The target is a nuclease from Marinovum algicola.

Target sequence: MNARKTILMTALTLCAGLPVAAAETLRGEIWAYVHPDDGYAEALDSVRVADQRVRLANIDNVQMSDRDARRALRAIDNSIGGKPAVCRITHIDGKGRLNGTCKIGQWDVGDILVKAGYAFHR

Starting binder sequence: VSDDELSKFFKENPKLARKLVKLFKKYKKEHPEYYGPSFSSEEFKKSFPDFADLMDEVYESLGGDGDKDDFYVNLIFFLNLYLIIN

Predicted complex (target, then binder):
């Protein structure tokens, strides 16, 4: 079987004696995150890589209307969509979302969003 | 409009690109609130007519299709990314 191996480092160890299991790395084309159950404004703190939502842990959302957020998500897709990205997952939050940071080459995606006025640094 | 199309346009039109970048840096520093996703091209033209005229030149040169407000937001995001890379 010829597969691009995602090296799954399993063992979510929930018990005593932190440390957390080895950090997961996701690699793939980056896209704006859109999901039917989420509003567009709530989606702006996240991207989609390897078919997974990654909430960008280094940013907080800017307040905006759903119209403005839809426009922002389109601009993100037009400008960075489809580019190869690497995300390093740092934790899973209380809503079960993967949280981490993502890079396109040497540039942090959270930093790009902050520079563009779509987010604040946390 | 895609990153590849705008990048090609900037390479082919370096004088216009430099003017856009110069005005963008100036006006974003002075009025950062206008350089996110929550404005209209009409309001922008009132506040920054020289910059808006250059953005309209890019819009028309690339075919002038689609919603101009969407294009302005797209181009401004592209300019932010351009400054990070360069």
């Amino acid at each position: 079987m010829n597969a691009r191996k995602t090296i799954l480092m399993t063992a979510l160890t929930l018990c005593a004696g932190l440390p957390v299991a080895a950090a997961e790395t996701l690699r793939g084309e980056i896209w704006a995150y859109v999901h039917p159950d989420d509003g567009y404004a709530e989606a702006l703190d996240s991207v989609r890589v390897a078919d997974q939502r990654v909430r960008l842990a280094n940013i907080d959302n800017v307040q905006m209307s759903d119209r403005d957020a839809r426009r922002a998500l389109r601009a993100i897709d037009n400008s960075i969509g489809g580019k190869p990205a690497v995300c390093r997952i740092t934790h899973i939050d209380g809503k079960g979302r993967l949280n981490g940071t993502c890079k396109i080459g040497q540039w942090d995606v959270g930093d790009i969003l902050v520079k563009a006025g779509y987010a604040f640094h946390r | 409009v895609s990153d590849d199309e705008l990048s090609k346009f900037f390479k082919e039109n370096p004088k216009l690109a430099r003017k856009l970048v110069k005005l963008f840096k100036k006006y974003k520093k002075e009025h950062p609130e206008y350089y996110g996703p929550s404005f209209s091209s009409e309001e922008f033209k009132k506040s920054f007519p020289d910059f808006a005229d250059l953005m309209d030149e890019v819009y028309e040169s690339l075919g002038g299709d689609g919603d101009k407000d969407d294009f302005y937001v797209n181009l401004i995001f592209f300019l932010n990314l351009y400054l990070i890379i360069n």

All the structures and binding effects described here come from computation, and none has been measured.

The first candidate makes the swap Ser41→Ala in the binder's third helix, and it is predicted to bind more weakly than the starting design. Neither side chain keeps a lasting contact with the target, so the interface offers no explanation. The lost hydroxyl may matter within the binder itself. The starting sequence remains the working design.

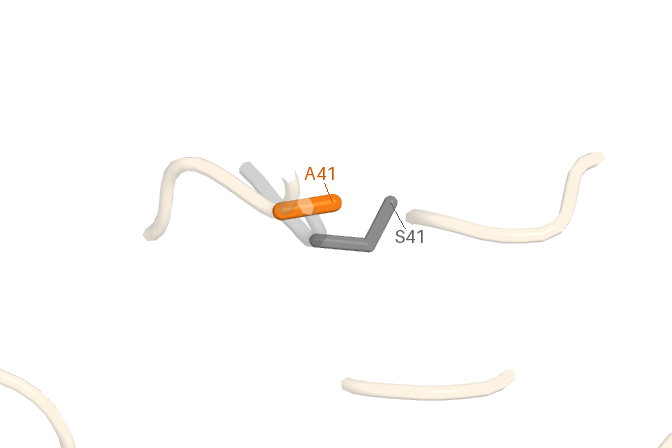
Ser41→Ala, with the old side chain in gray and the new one in orange; target residues, blue in these close-ups, are too distant to appear here. Here and below, any dashes link polar atoms that lie close in one sampled model; only those that persist from model to model count as bonds in the text.

Next come Phe77→Ile and Ile84→Gln, both in the binder's fifth helix. Together they are predicted to be severely damaging. In the working design, Phe77 nestles among the target's Ala75, Ile76, Ser79, Ile112, Leu113, Ala116 and Tyr118, while Ile84 rests against its Trp107, Ile112 and Lys115. With both replaced, the binder cannot be placed reliably on the target. A smaller side chain at one site and a polar one at the other plausibly undermine this largely hydrophobic surface, though their separate costs cannot be read here.

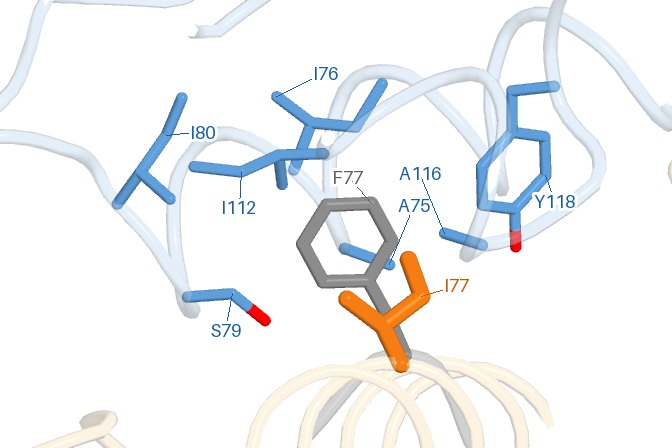
Phe77→Ile, shown with target residues Ala75, Ile76, Ser79, Ile80, Ile112, Ala116 and Tyr118.

With Tyr34→Glu, in a binder loop, the modelled interaction gets much weaker, and no dependable arrangement of the complex emerges. Tyr34 has no persistent contact with the target, so a lost interface contact cannot account for this. Perhaps the aromatic ring supports the binder's own fold in a way that a charged carboxylate cannot.

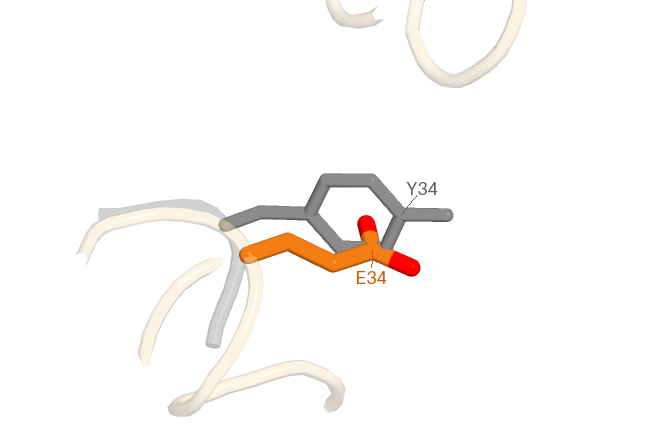
Tyr34→Glu, with no target residue near enough to be drawn.

Ser2→Asn, near the binder's N-terminus, is paired with Asp53→Lys in its fourth helix, and this candidate is predicted to bind more tightly. Position 2 only grazes the target's Asn78, before and after, and position 53 stays clear of the target. The contacts leave the gain unexplained. Reversing a charge could alter the binder's overall electrostatics, but neither swap can be credited alone. Both enter the working design.

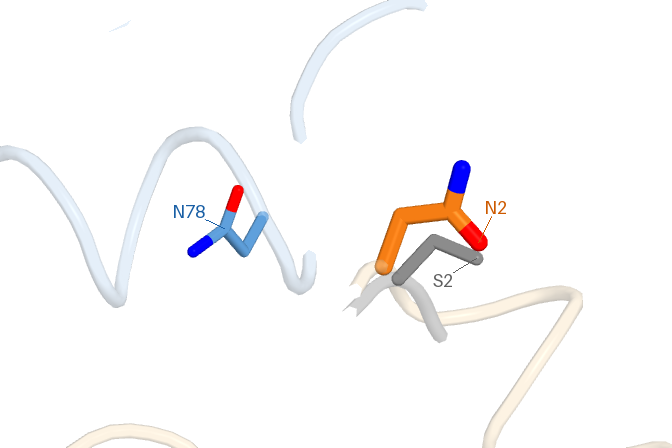
Ser2→Asn beside the target's Asn78.

The next candidate combines Asp3→Glu in the binder's first helix with Asn80→Thr in its fifth, and the modelled interaction gets stronger. Glu3 does what Asp3 did: its backbone hydrogen-bonds to the backbone of the target's Asn78, it lies against Ser79 and Lys83, and it forms a salt bridge with Lys83.

Thr80 touches the target's Lys115 and Ala116, whereas Asn80 in the working design reaches only Ala116. Threonine's methyl group may suit the small alanine and the hydrocarbon stem of the lysine. That reading is tentative, since Asn80 also reached Lys115 in the starting complex and two swaps are involved. Both are carried forward.

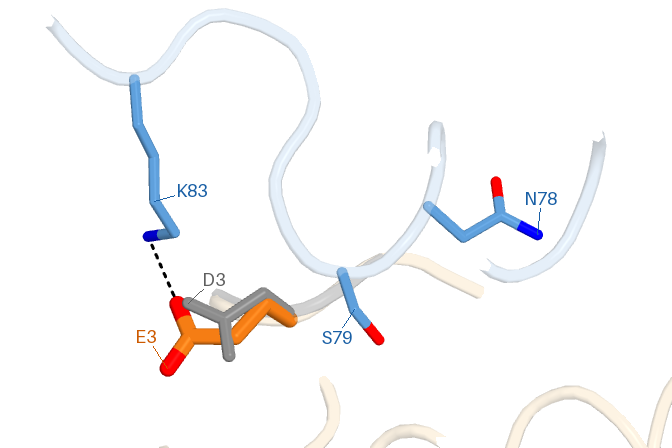
Asp3→Glu with the target's Asn78, Ser79 and Lys83.

Val73→Ser and Asn74→Thr, neighbours in the binder's fifth helix, are jointly predicted to be damaging. Locally, little changes: Ser73 still leans on the target's Arg71, and Thr74 preserves the hydrogen bond to its Asn78. The binder even gains a hydrogen bond from Ser38 to the target's Asp68, and its Asp70 settles against the target's Arg74.

Farther along the helix, however, the binder's Phe77 loses touch with the target's Ala75, and its Leu81 with the target's Ser79. The helix may sit less snugly, a cost that the new polar contacts apparently do not repay. The working design stays as it is.

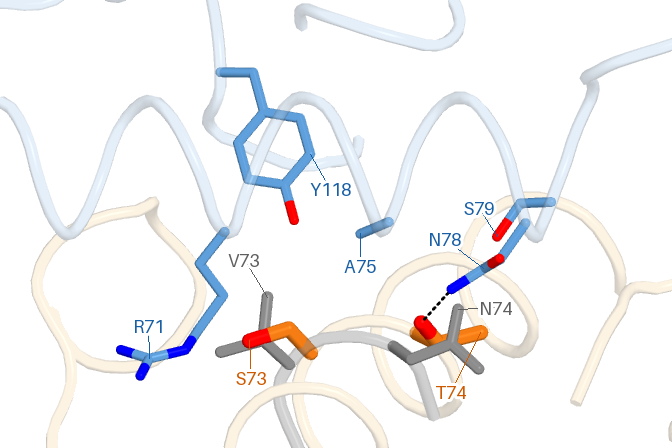
Val73→Ser and Asn74→Thr, with target residues Arg71, Ala75, Asn78, Ser79 and Tyr118.

A candidate carrying Leu81→Gly, also in the fifth helix, is predicted to bind far more weakly. The binder's Leu81 normally covers the target's Ser79 and Ile112, and without it the complex has no trustworthy predicted geometry. Glycine removes the whole side chain and also makes a helix more flexible, so it could harm both the contact and the scaffold that presents it.

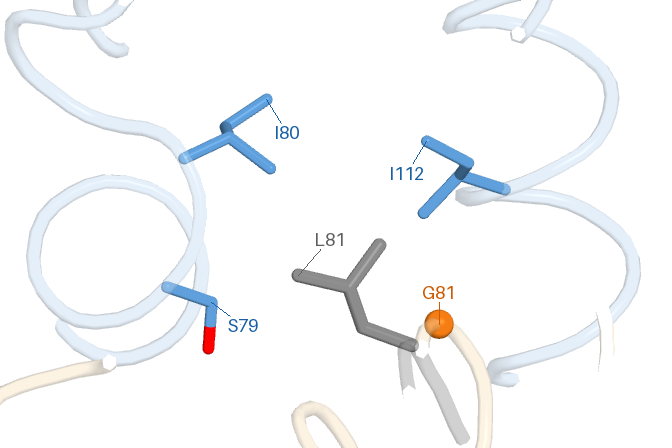
Leu81→Gly with the target's Ser79, Ile80 and Ile112.

When Glu3→Ala accompanies Asn74→Thr in the binder, the modelled interaction gets weaker. Ala3 keeps the backbone hydrogen bond to the target's Asn78 and the contact with Ser79, but gives up Lys83 and its salt bridge. Thr74 still hydrogen-bonds to the target's Asn78 and now also touches Ala75, while the binder's Asn2 draws closer to that same Asn78. The missing salt bridge is an obvious suspect, but Thr74 has now appeared in two weaker candidates, and this pairing cannot separate the explanations.

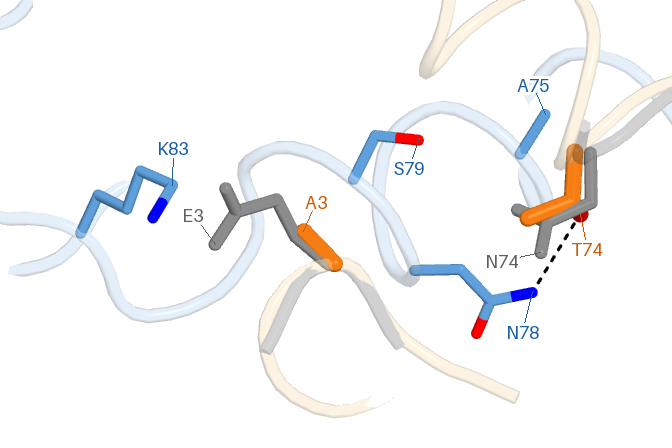
Glu3→Ala and Asn74→Thr, with the target's Ala75, Asn78, Ser79 and Lys83.

Tyr35→Phe, in a binder loop, is then combined with Asn74→Thr, and predicted binding is essentially unchanged. Tyr35 brushes the target's Ala116 and Gly117, whereas Phe35 brushes only Ala116. Thr74 again maintains the hydrogen bond to the target's Asn78. A level result from two swaps can mean that both are neutral or that their effects cancel. This pair is not adopted.

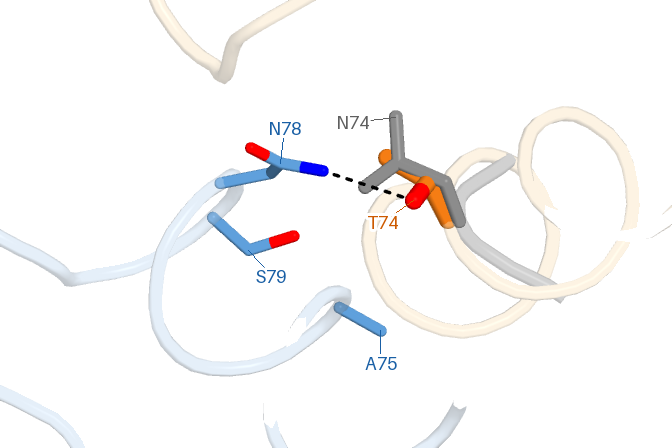
Asn74→Thr with the target's Ala75, Asn78 and Ser79.

The binder swaps Ser38→Asp, in a loop, and Ile85→Glu, near the end of the fifth helix, give a candidate that is predicted to bind more weakly. Ser38 lies just within reach of the target's Asp68, and Asp38 loses that faint contact, as might be expected of two acids. Glu85 still meets the target's Trp107, but offers a charged group to a ring that isoleucine covered with hydrocarbon. Either mismatch could be responsible. The binder's Tyr35 picks up contacts with the target's Met64 and Tyr118, evidently without making up the difference.

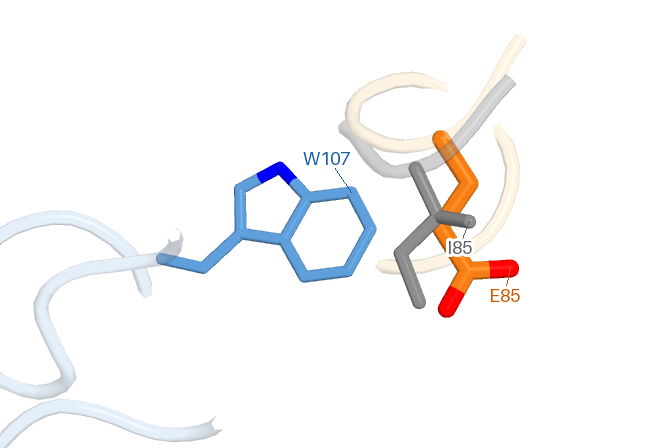
Ile85→Glu next to the target's Trp107.

On its own, the binder swap Tyr35→Phe is predicted to be advantageous, and it joins the working design. Removing the hydroxyl leaves only a glancing contact with the target's Ala116 and drops the one with Gly117, so no new contact explains the benefit. A less polar ring may simply sit better in this loop.

This result also clarifies the earlier pairing with Asn74→Thr. Since Phe35 helps alone and the pair is level, Thr74 appears to cancel the benefit. It does so while keeping its hydrogen bond, perhaps because a side chain branched next to the backbone suits this helix less well.

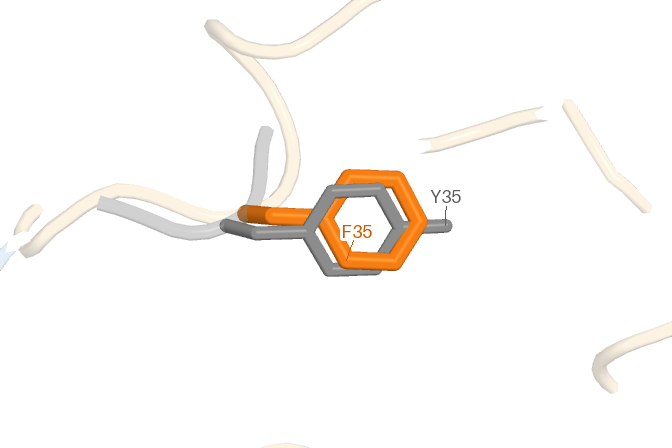
Tyr35→Phe, with no target residue close enough to be shown.

Val1→Ala, at the binder's N-terminus, is predicted to be tolerated, with no clear gain or loss. Both residues merely skim the target's Asn78, so trimming the side chain presumably removes little of use. The working design keeps Val1.

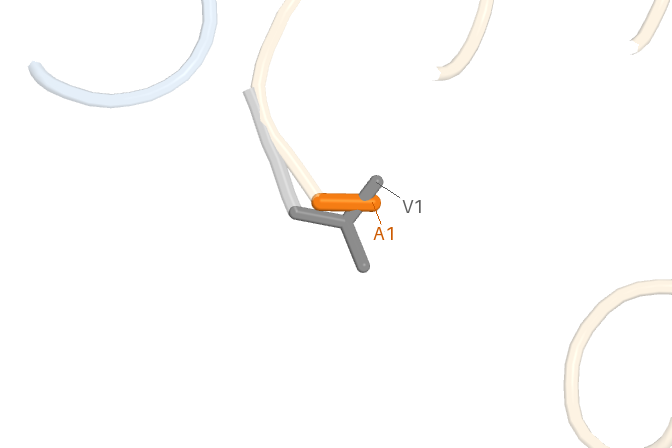
Val1→Ala, with no target residue within drawing range.

Made alone, the binder swap Glu3→Ala leaves the modelled interaction about as strong as before. The salt bridge to the target's Lys83 disappears, while the backbone hydrogen bond to Asn78 and the contact with Ser79 survive. Exposed salt bridges often contribute little, because water solvates the separated charges well, and that seems to apply here. The earlier loss with Ala3 and Thr74 together therefore points more toward Thr74. Glu3 stays in the working design.

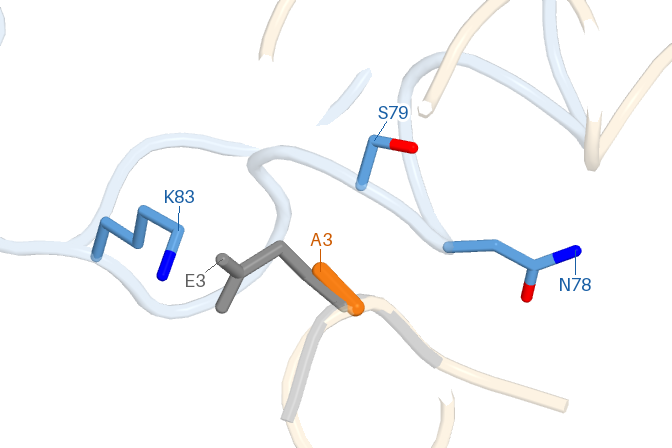
Glu3→Ala with the target's Asn78, Ser79 and Lys83.

Replacing two binder residues, Glu3→Leu and Ile84→Arg, is predicted to be very damaging. Leu3 keeps the same contacts that the tolerated alanine did, and the binder's Asp4 takes over the salt bridge to the target's Lys83.

The disruption is greater at position 84. Arginine abandons the target's Trp107 and Ile112, and although it forms a salt bridge with Asp111, it also brings positive charge close to Lys115. The binder's Thr80 loses the target's Ala116, while its Leu81 gains a contact with Trp107. Arg84 is the likelier cause, trading hydrophobic burial for mixed electrostatics, though it is not tested alone.

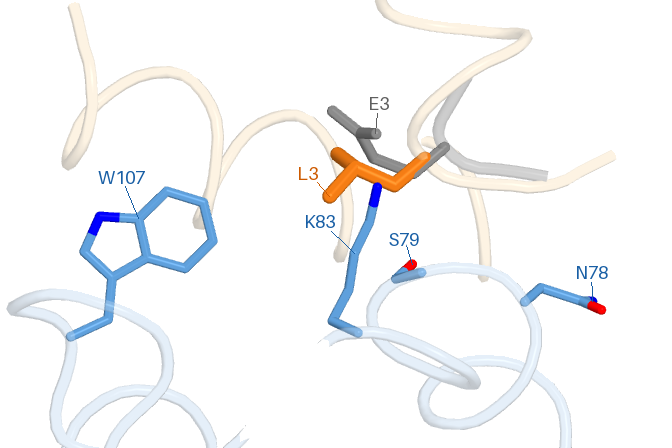
Glu3→Leu, shown with target residues Asn78, Ser79, Lys83 and Trp107.

With Ile84→Leu and Ile85→Glu at the end of the binder's fifth helix, the modelled interaction gets weaker. Leu84 still reaches the target's Trp107 and Lys115 but misses Ile112, which suggests that shape matters even between isomers. Glu85 no longer holds any regular contact with the target, so the contact Ile85 made with Trp107 is gone. A new contact between the binder's Leu81 and the target's Ile80 does not rescue the candidate. Both candidates containing Glu85 fare worse, consistent with a preference for a nonpolar residue there, although each includes a second swap.

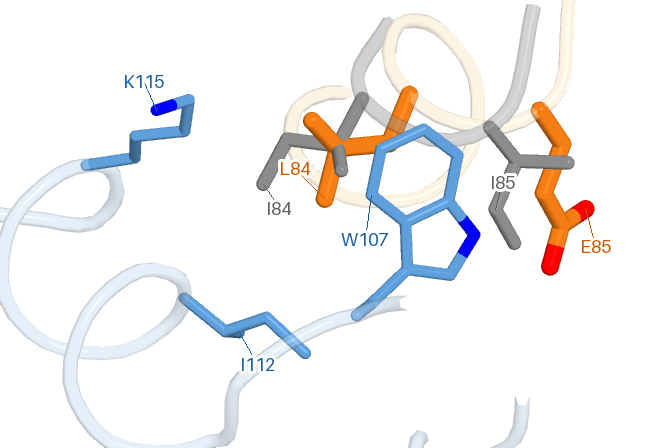
Ile84→Leu and Ile85→Glu, with the target's Trp107, Ile112 and Lys115.

A binder bearing Val1→Leu and Glu3→Lys is predicted to bind more weakly. Leu1 gains a hydrogen bond to the target's Asn78 involving the backbone, and the binder's Leu81 again reaches the target's Ile80. Lys3 retains its own backbone hydrogen bond to the target's Asn78 and lies against Ser79 and Lys83, but the salt bridge is gone. Since alanine loses that bridge without penalty, its absence is probably not the cause. Placing one lysine beside another may be, though a cost from Leu1 cannot be excluded.

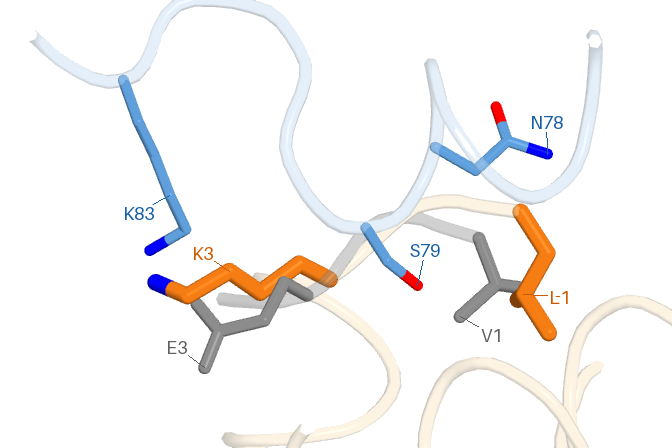
Val1→Leu and Glu3→Lys, with the target's Asn78, Ser79 and Lys83.

The binder swap Phe77→Ile, now made singly, is predicted to be damaging. Isoleucine keeps the target's Ala75 and Tyr118 but loses Ile76, Ser79, Ile112, Leu113 and Ala116. It is hydrophobic, yet apparently too short to fill the space that the flat ring occupies. New contacts from the binder's Pro37 to the target's Tyr118, and from its Asn74 to the target's Ala75, do not compensate. The loss is milder than when Ile84→Gln came with it, suggesting that Gln84 added harm of its own, although the working design has changed in between.

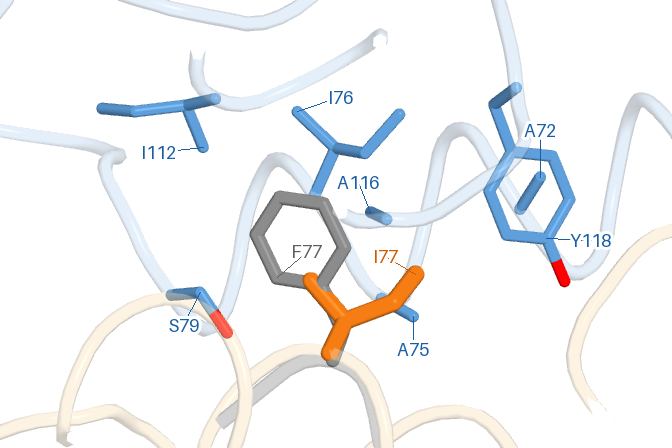
Phe77→Ile among target residues Ala72, Ala75, Ile76, Ser79, Ile112, Ala116 and Tyr118.

Glu3→Asp restores the binder's original residue and is predicted to make no appreciable difference. The shorter acid keeps the backbone hydrogen bond to the target's Asn78, the contacts with Ser79 and Lys83, and the salt bridge. With the two acids interchangeable here, Asn80→Thr becomes the more probable source of the gain when it arrived alongside Asp3→Glu. The working design retains Glu3.

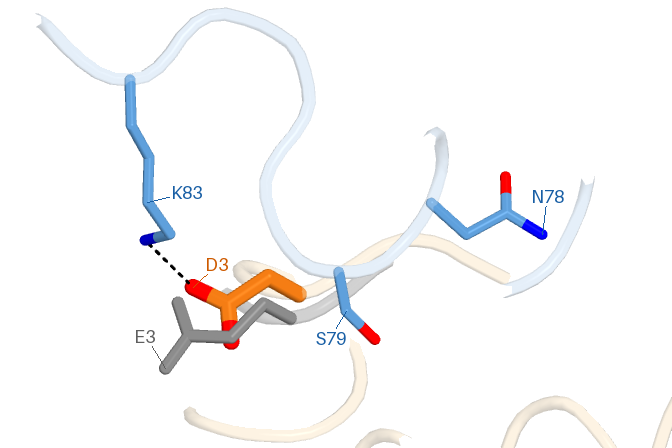
Glu3→Asp with the target's Asn78, Ser79 and Lys83.

The best design overall carries Ser2→Asn, Asp3→Glu, Tyr35→Phe, Asp53→Lys and Asn80→Thr. It is predicted to bind much more tightly than the starting design, and its interface is modelled with confidence.

Final binder sequence: VNEDELSKFFKENPKLARKLVKLFKKYKKEHPEYFGPSFSSEEFKKSFPDFAKLMDEVYESLGGDGDKDDFYVNLIFFLTLYLIIN

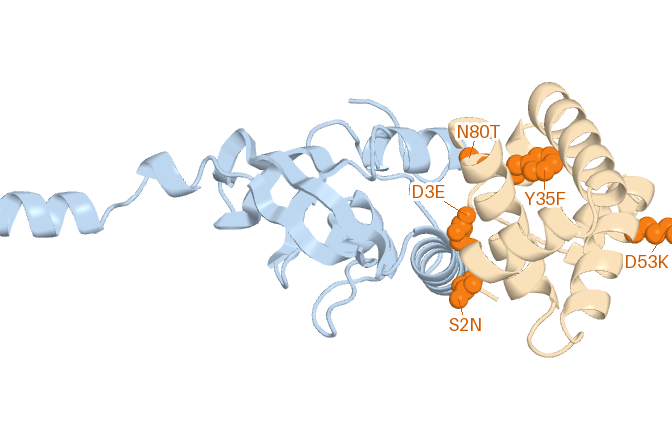
The final complex, with the target in pale blue, the binder in pale orange and the side chains that differ from the start as orange spheres.

For this target, the predictions favor a binder whose fifth helix presents a well-fitted hydrophobic face. They favor an aromatic ring at binder position 77, filling the space lined by the target's Ala75, Ile76, Ile112, Leu113, Ala116 and Tyr118, and leucine at 81 over the target's Ser79 and Ile112. Isoleucines at binder positions 84 and 85 appear best suited to the target's Trp107, and threonine at 80 probably helps beside its Lys115 and Ala116.

Polar contacts surround this core. Asparagine is preferred to threonine at binder position 74, opposite the target's Asn78. The binder's Asp69 and Asp70 pair with the target's Arg71, Asp70 also pairs with Arg74, and the binder's Lys28 hydrogen-bonds to the backbone of the target's Lys115, though none of these is tested by a swap. Binder position 3 holds the target's Asn78 through its backbone and accepts either acid or alanine. Where there is little or no direct contact, the predictions favor keeping the binder's Tyr34 and Ser41, with phenylalanine at 35 and the pair Asn2 and Lys53.

The predictions argue against shrinking the binder's side chains at 77 or 81 and against an acid at 34. Less certainly, because these swaps come only in pairs, they also argue against polar or charged residues at binder positions 84 and 85, and against like charges facing the target's Asp68, Lys83 or Lys115.